# Designing a minibinder against cyanophage Pam3 gp18

The target is the cyanophage baseplate Pam3 plug gp18 domain-containing protein, possibly just one domain of it.

Target sequence: MSVESEAQAFKELMSKLPTGYVKFIPFSARNAVSFEFNGVTVLLSALRYNEYSNCYMFDMSWSSTDIIYGIPIRAGIDILKQYKTPLPNMYASNRTFPSQEVLSWREMNLFLIDVSVLENVQS

Starting binder: SNAKLNELVREIIRSVKEILRIIEETADENPDFALSAISALIIIIEEPAEVVRRRGGSEEVYREAEDLIREMERVFARIARKRARRRAQ

Co-folded model of the target and the binder:
């Protein structure tokens, strides 16, 4: 199954989740990707492997002056936890669970969980 | 209210269980896809479980989510082990 076919199959499979709960981000080493979240346009770019840290990294921006360089990717944890961003979180899946290693960008599914879906049900 | 939170999390649990069943049925045809999908599902259920725990939601709902995570870990290990055996042949 091709990378594109797997991504579409994954999206269709996950469509059984409550609407808006998970947002998949089709990010690759070939292209930057942009998307909107709560009215903010976010750009992810420069996905690359850093041989010194042994992990993939990327850059994120959401204005000409709001830029984070070199965000490391580890699977299974909120990769944005230590940063102040307009996104609630970001996660990567992998094939080596419970390891946090992402060995190839082709192996991961990058996504965020819109926690406001859960919070909108409170009082 | 916590009742609405619990109901939504039960819906997520139910959906994840359904997705997991579909993955298990097709895992032999594409085990790499199955492993990645289950890894994602574990993450997807961990977040609402943590919200329930943090906000004092239903202990039963929290327990259901944790049981589902353990089940998904077992399914992941089984698929990974079978893939490893097939590659060794």
């Amino acid at each position: 199954m091709s990378v594109e076919s797997e991504a579409q199959a994954f999206k269709e499979l996950m469509s059984k989740l409550p609407t808006g709960y998970v947002k998949f981000i089709p990010f690759s080493a070939r292209n930057a990707v942009s998307f909107e979240f709560n009215g903010v346009t976010v750009l992810l770019s420069a996905l690359r492997y850093n041989e010194y840290s042994n992990c993939y990294m990327f850059d994120m921006s959401w204005s000409s002056t709001d830029i984070i360089y070199g965000i490391p990717i580890r699977a299974g944890i909120d990769i944005l936890k230590q940063y102040k961003t307009p996104l609630p979180n970001m996660y990567a899946s992998n094939r080596t669970f419970p390891s946090q290693e992402v060995l190839s960008w082709r192996e991961m599914n990058l996504f965020l969980i819109d926690v406001s879906v859960l919070e909108n049900v409170q009082s | 209210s916590n009742a609405k939170l619990n109901e939504l999390v039960r819906e997520i649990i139910r959906s994840v269980k359904e997705i997991l069943r579909i993955i298990e049925e097709t895992a032999d045809e594409n085990p790499d896809f199955a492993l990645s999908a289950i890894s994602a599902l574990i993450i997807i259920i961990e977040e609402p479980a943590e919200v329930v725990r943090r906000r004092g939601g239903s202990e039963e709902v929290y327990r259901e989510a944790e049981d589902l995570i353990r089940e998904m870990e077992r399914v992941f290990a089984r698929i990974a082990r079978k893939r490893a055996r097939r590659r060794a042949q």

All structures and effects on binding here are a prediction model's informed guesses, not measurements.

## Trial 1: E11R

Q: Glu11, in the binder's first helix, rests against target Pro18. Is E11R likely to reinforce the interaction?

A: No, it is likely left as is, so the starting binder remains the working design. Arg11 keeps the Pro18 contact, suggesting that charge matters little here.

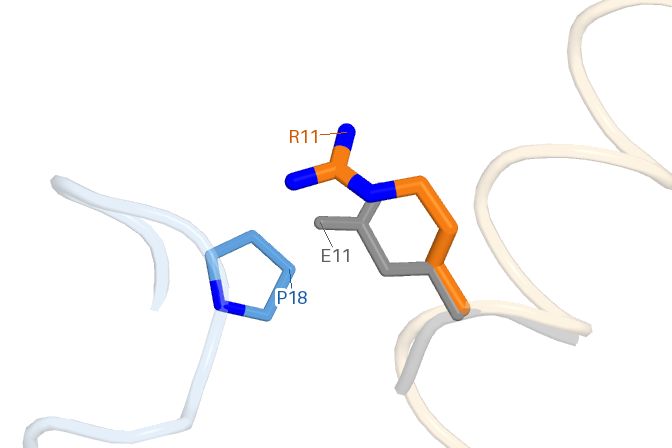
E11R beside target Pro18, with the old side chain gray, the new one orange and target residues blue. These views use one predicted model apiece and draw its polar contacts as dashes; some don't hold up in repeat predictions, and the text doesn't count them.

## Trial 2: E11Q/A40N

Q: Binder Glu11 touches target Pro18, while Ala40, in the second helix, sits against target Phe10 and Phe111. Can E11Q/A40N out-bind the working design?

A: No, it is predicted to fall short. Gln11 still meets Pro18, and Asn40 also reaches target Ser93. A larger, polar side chain may fit poorly between the aromatic rings, though neither change is tested alone.

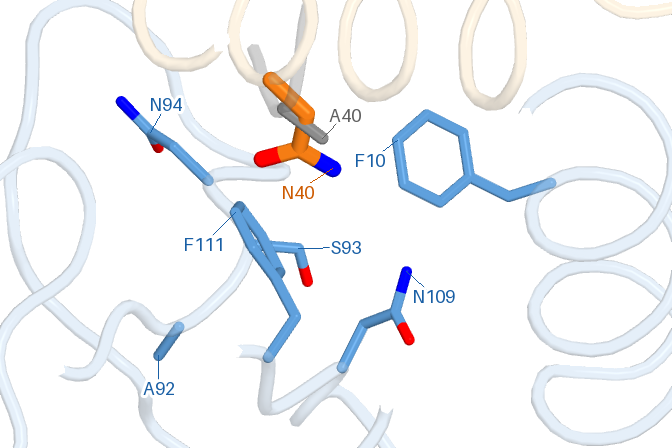
A40N among target Phe10, Ser93 and Phe111.

## Trial 3: I42M

Q: Binder Ile42, in the second helix, leans on target Phe97. Is I42M bad news for binding?

A: No, the prediction is neither good nor bad, and Ile42 stays. Methionine also meets Phe97, so either hydrophobic shape seems to serve.

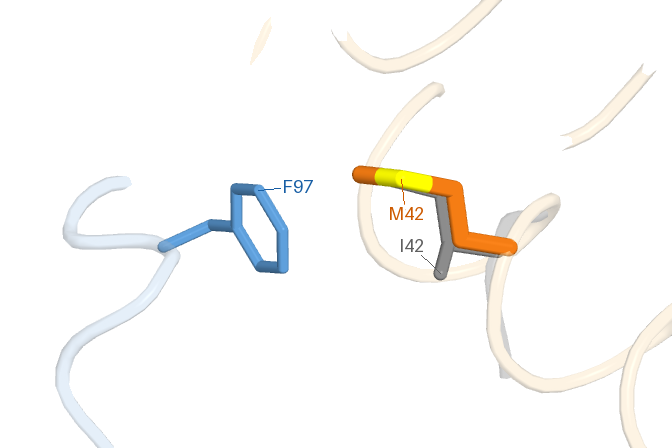
I42M next to target Phe97.

## Trial 4: D32W/A40H

Q: In the second helix, binder Asp32 forms a salt bridge with target Arg95, and Ala40 faces target Phe10 and Phe111. Is D32W/A40H predicted to be the better binder?

A: No, it is predicted to be far worse. Trp32 gives up the salt bridge to lie against target Thr96 and Phe97. His40 hydrogen-bonds to target Ser93 and Asn109, while binder Ser36 loses its bonds to them. Crowding at position 40 and the lost charge pair could both contribute.

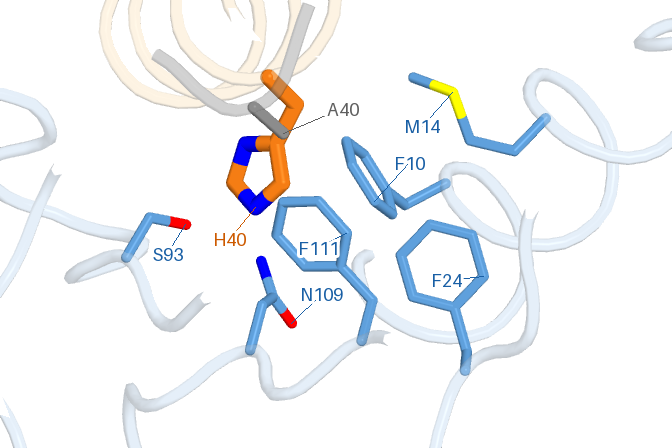
A40H with target Phe10, Met14, Ser93, Asn109 and Phe111.

## Trial 5: L5W/S39N

Q: Binder Leu5, in the first helix, only grazes target Leu118 and Val121; Ser39, in the second, hydrogen-bonds to the backbone of target Asn94. Does L5W/S39N retain, exceed or fall short of the working design's binding?

A: It falls short in the prediction. Trp5 settles against Leu118, and Asn39 adds a bond to the backbone of target Phe97. However, binder Asp32 loses its salt bridge to target Arg95, which may outweigh those gains.

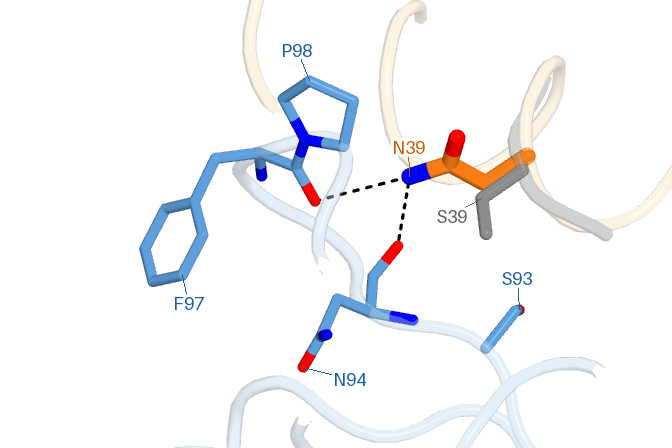
S39N near target Asn94 and Phe97.

## Trial 6: I44Y/E46Q

Q: In the binder's second helix, Ile44 nestles among target Leu17, Tyr21, Val22 and Phe111, while Glu46 has no lasting target contact. Would I44Y/E46Q give the target a stronger partner?

A: No, a far weaker one is predicted. Tyr44 trades Phe111 for target Met14, and Gln46 stays clear of the target. Binder Ser15 and Glu18 lose their hold on target Lys16. The ring may be too bulky for this hydrophobic pocket, though its effect is not isolated.

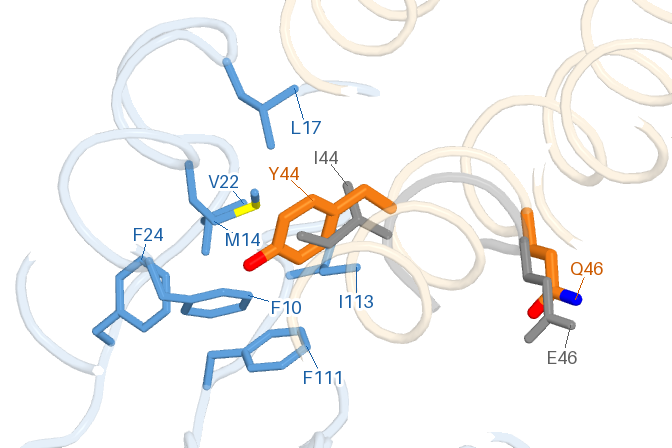
I44Y/E46Q with target Met14, Leu17, Val22 and Phe111.

## Trial 7: I19F

Q: Binder Ile19, in the first helix, fits against target Leu13, Met14, Lys16 and Leu17. Is I19F likely to reinforce the interaction?

A: No, it is likely to undermine it severely. Phe19 keeps only Leu13, and binder Ser15 loses its bond to the Lys16 backbone. The rigid ring probably cannot sit where isoleucine does and disturbs the helix's fit.

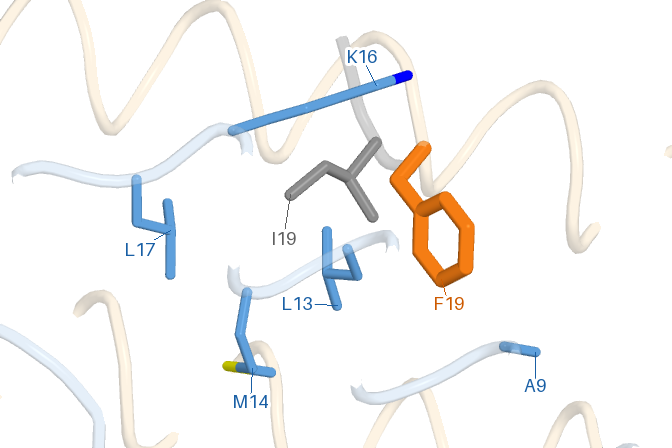
I19F alongside target Leu13, Met14, Lys16 and Leu17.

## Trial 8: A40V

Q: Binder Ala40 lies against target Phe10 and Phe111. Can A40V out-bind the working design?

A: No, it is expected to fall short. Val40 also reaches target Met14 and Phe24, but binder Asp32 and Ser36 lose their links to target Arg95 and Ser93, respectively. Every larger residue tried here appears in a poorer variant, suggesting that space is tight even for a hydrophobic group.

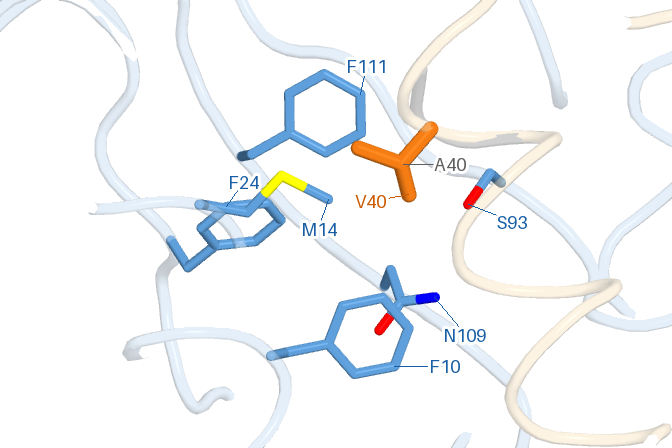
A40V among target Phe10, Met14, Phe24 and Phe111.

## Trial 9: I19F/S39Q

Q: Binder Ile19 contacts target Leu13, Met14, Lys16 and Leu17, and binder Ser39 bonds to the backbone of target Asn94. Is I19F/S39Q bad news for binding?

A: Yes, it is predicted to be very bad news. The binder shifts: Phe19 now meets target Ala9, Phe10 and Leu13, and Gln39 exchanges the hydrogen bond for contact with target Gly76. I19F alone does similar harm, so the ring may be explanation enough.

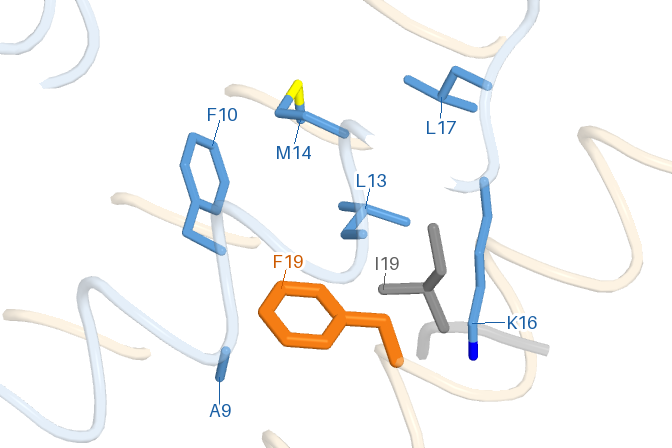
I19F near target Ala9, Phe10 and Leu13.

## Trial 10: S36W/I44K

Q: In the second helix, binder Ser36 hydrogen-bonds to target Ser93, Asn109 and the Glu107 backbone, while Ile44 occupies the pocket by target Leu17 and Tyr21. Is S36W/I44K predicted to be the better binder?

A: No, it is predicted to be far worse. The model cannot place this binder reliably, so its contacts are unknown. Forcing tryptophan into a small polar site and burying a lysine charge are both plausible causes.

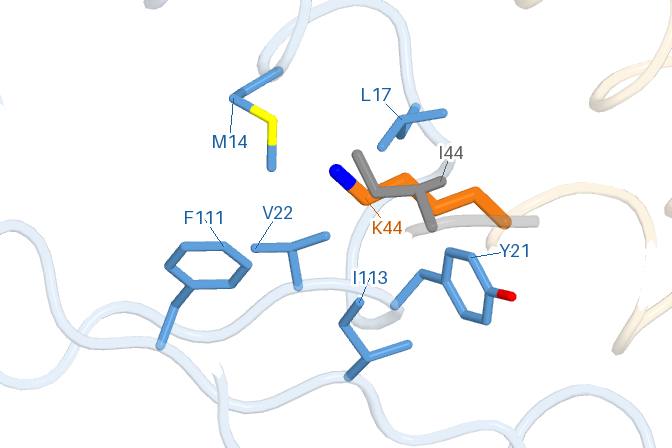
I44K with target Leu17, Tyr21, Val22 and Phe111.

## Trial 11: E47Y

Q: Binder Glu47, in the second helix, hydrogen-bonds to target Tyr91 and touches target Ile113 and Val115. Does E47Y retain, exceed or fall short of the working design's binding?

A: It is predicted to exceed it, and this variant becomes the working design. Tyr47 loses the hydrogen bond but keeps Ile113 and Val115 and adds target Leu118. Covering more of this hydrophobic patch probably compensates.

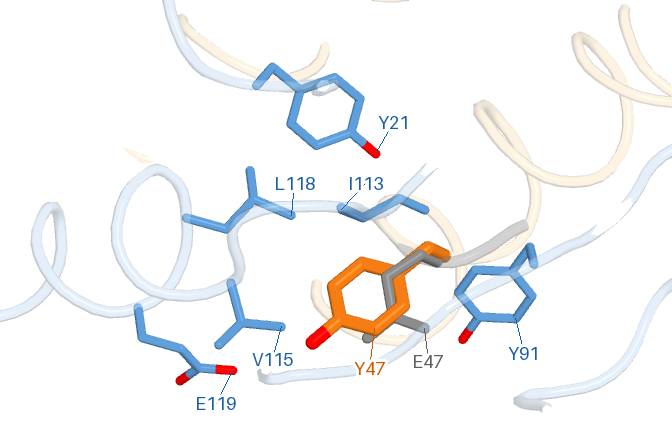
E47Y among target Tyr91, Ile113, Val115 and Leu118.

## Trial 12: S36Q

Q: Binder Ser36 forms hydrogen bonds with target Ser93, Asn109 and the Glu107 backbone. Would S36Q give the target a stronger partner?

A: No, a weaker one is expected. Gln36 keeps the Glu107 bond and gains one to target Arg95, but abandons Ser93 and Asn109. The site seems to need serine's short reach as well as its polarity.

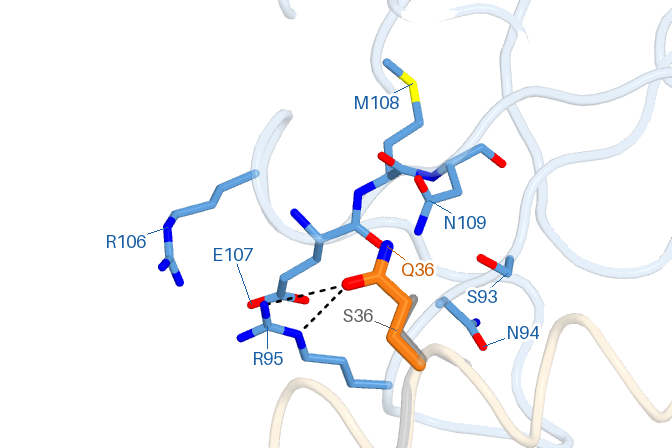
S36Q with target Ser93, Arg95, Glu107 and Asn109.

## Trial 13: I42E/E73Q

Q: Binder Ile42 and Glu73, the latter in the third helix, both touch target Phe97. Is I42E/E73Q likely to reinforce the interaction?

A: No, it is likely to undermine it. Neither new residue stays in contact with the target. Since methionine is tolerated at position 42, the loss of hydrophobic cover for Phe97 is a reasonable suspect, though E73Q may contribute.

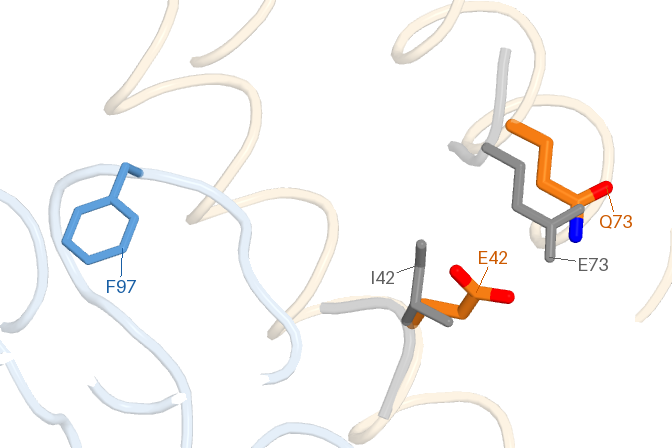
I42E/E73Q near target Phe97.

## Trial 14: L8M/P48A

Q: Binder Leu8, in the first helix, contacts target Pro18, Val117 and Leu118; Pro48, in the second, rests on target Tyr21. Can L8M/P48A out-bind the working design?

A: No, a tie is predicted, and neither change is kept. Met8 swaps Val117 for target Val121, and the Ala48 backbone hydrogen-bonds to Tyr21. Binder Tyr47 moves from Leu118 to target Tyr91. Gains and losses may cancel.

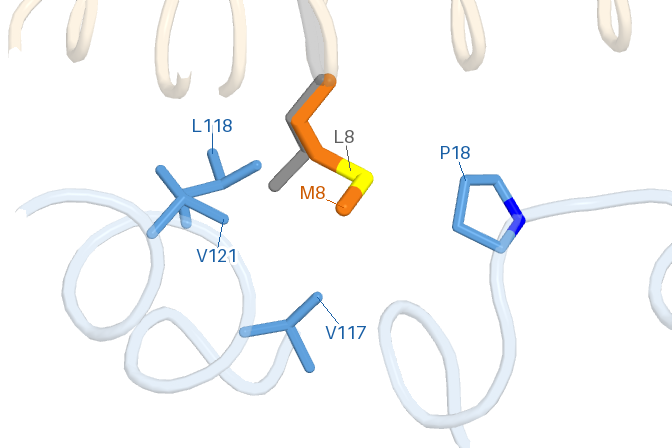
L8M with target Pro18, Val117, Leu118 and Val121.

## Trial 15: Y47F

Q: Binder Tyr47 covers target Ile113, Val115 and Leu118. Is Y47F bad news for binding?

A: No, it is predicted to make little difference, and Tyr47 stays. Phe47 keeps those contacts and also meets target Tyr91, suggesting that the ring does the work and the hydroxyl is dispensable.

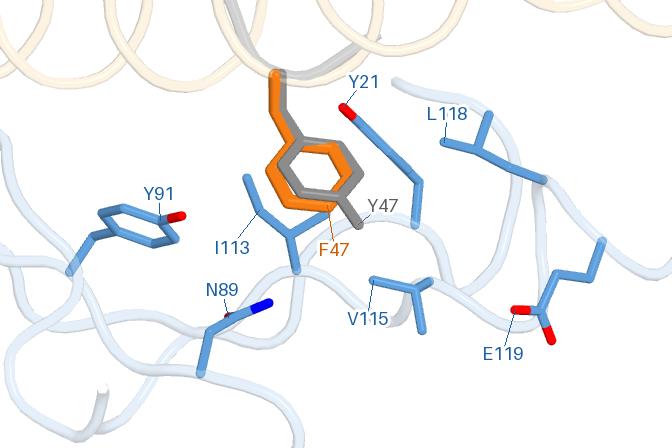
Y47F among target Tyr91, Ile113, Val115 and Leu118.

## Trial 16: K4L/E73M

Q: Binder Lys4, early in the first helix, touches target Val121, and binder Glu73 touches target Phe97. Is K4L/E73M predicted to be the better binder?

A: No, it is predicted to be worse. Both new residues keep the same partners, while binder Ser39 loses a hydrogen bond to target Asn94. The contacts do not clearly explain the decline.

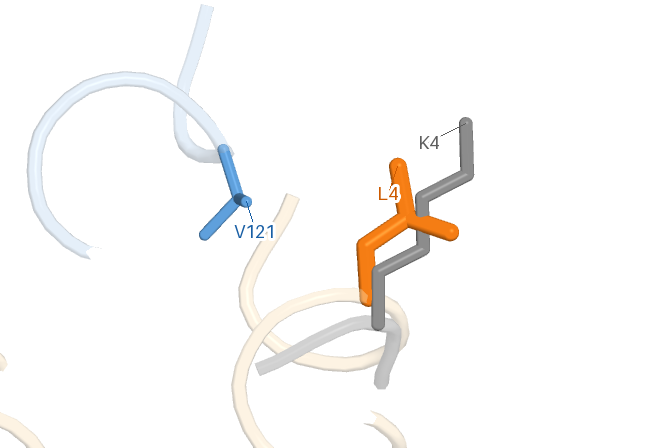
K4L beside target Val121.

## Trial 17: Y47E/P48A

Q: Binder Tyr47 lies over target Ile113, Val115 and Leu118, and neighboring Pro48 meets target Tyr21. Does Y47E/P48A retain, exceed or fall short of the working design's binding?

A: It exceeds it in the prediction and becomes the working design. Glu47 regains its hydrogen bond to target Tyr91, and the Ala48 backbone bonds to Tyr21. Binder Leu5 and Ile12 also close on Leu118. Unlike proline, alanine has a backbone NH and fits readily within a helix, which may let this region seat better.

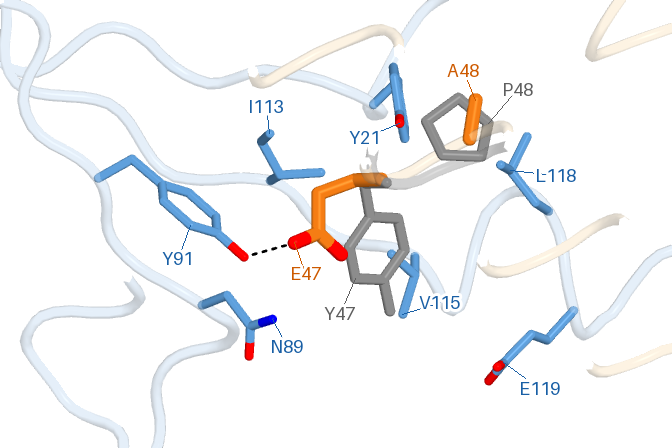
Y47E/P48A with target Tyr21, Tyr91, Ile113 and Leu118.

## Trial 18: F33L

Q: Binder Phe33, in the second helix, spans target Glu6, Ala9, Phe10 and Leu13. Would F33L give the target a stronger partner?

A: No, the model predicts a weaker one, so Phe33 stays. Leu33 reaches only Phe10, and binder Asn30 loses its hydrogen bond to Glu6. Leucine is probably too small to cover this stretch of target helix.

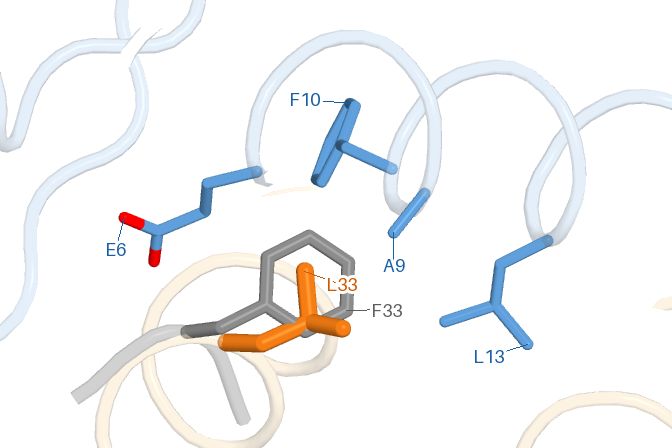
F33L against target Glu6, Ala9, Phe10 and Leu13.

## The resulting design

The best design overall comes from trial 17: SNAKLNELVREIIRSVKEILRIIEETADENPDFALSAISALIIIIEEAAEVVRRRGGSEEVYREAEDLIREMERVFARIARKRARRRAQ

It is predicted to bind far better than the starting binder, with a confidently modelled interface. Because position 47 returns to glutamate, P48A is the only net change and accounts for that gain. Its benefit may depend on context, since it gives no predicted advantage alongside Met8 and Tyr47.

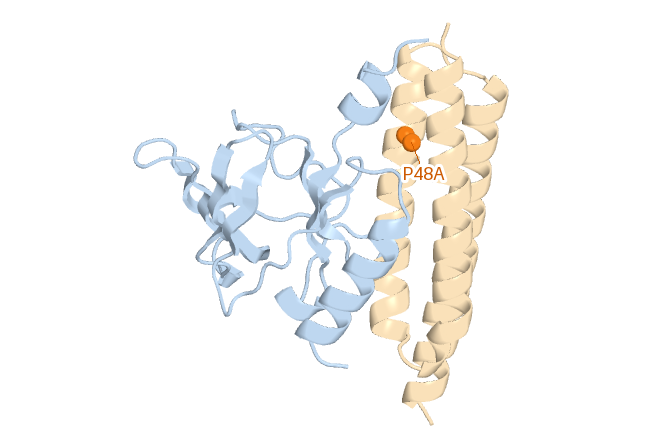
The final complex, with the target pale blue, the binder pale orange and the changed side chain as orange spheres.

## What this target wants

The predictions favor closely fitted hydrophobic side chains along the binder's first two helices: Ile19 against target Leu13 and Leu17, aromatic Phe33 over target Phe10 and Leu13, small Ala40 by target Phe10 and Phe111, and Ile44 by target Leu17 and Tyr21. At binder position 42, isoleucine or methionine suits target Phe97.

They also favor keeping short polar side chains at binder Ser36 and Ser39 for the target's Ser93, Asn94 and Asn109, with binder Asp32 paired to target Arg95. Alanine at binder position 48 does best beside Glu47, which bonds to target Tyr91; with Pro48 in place, an aromatic ring at 47 is preferred.

The predictions argue against a ring at binder position 19, larger residues at 36 or 40, and leucine at 33. Less certainly, because these come from paired changes, they disfavor bulk or charge at 44 and charge at 42. Extra contacts are a poor guide when they displace existing hydrogen bonds or salt bridges.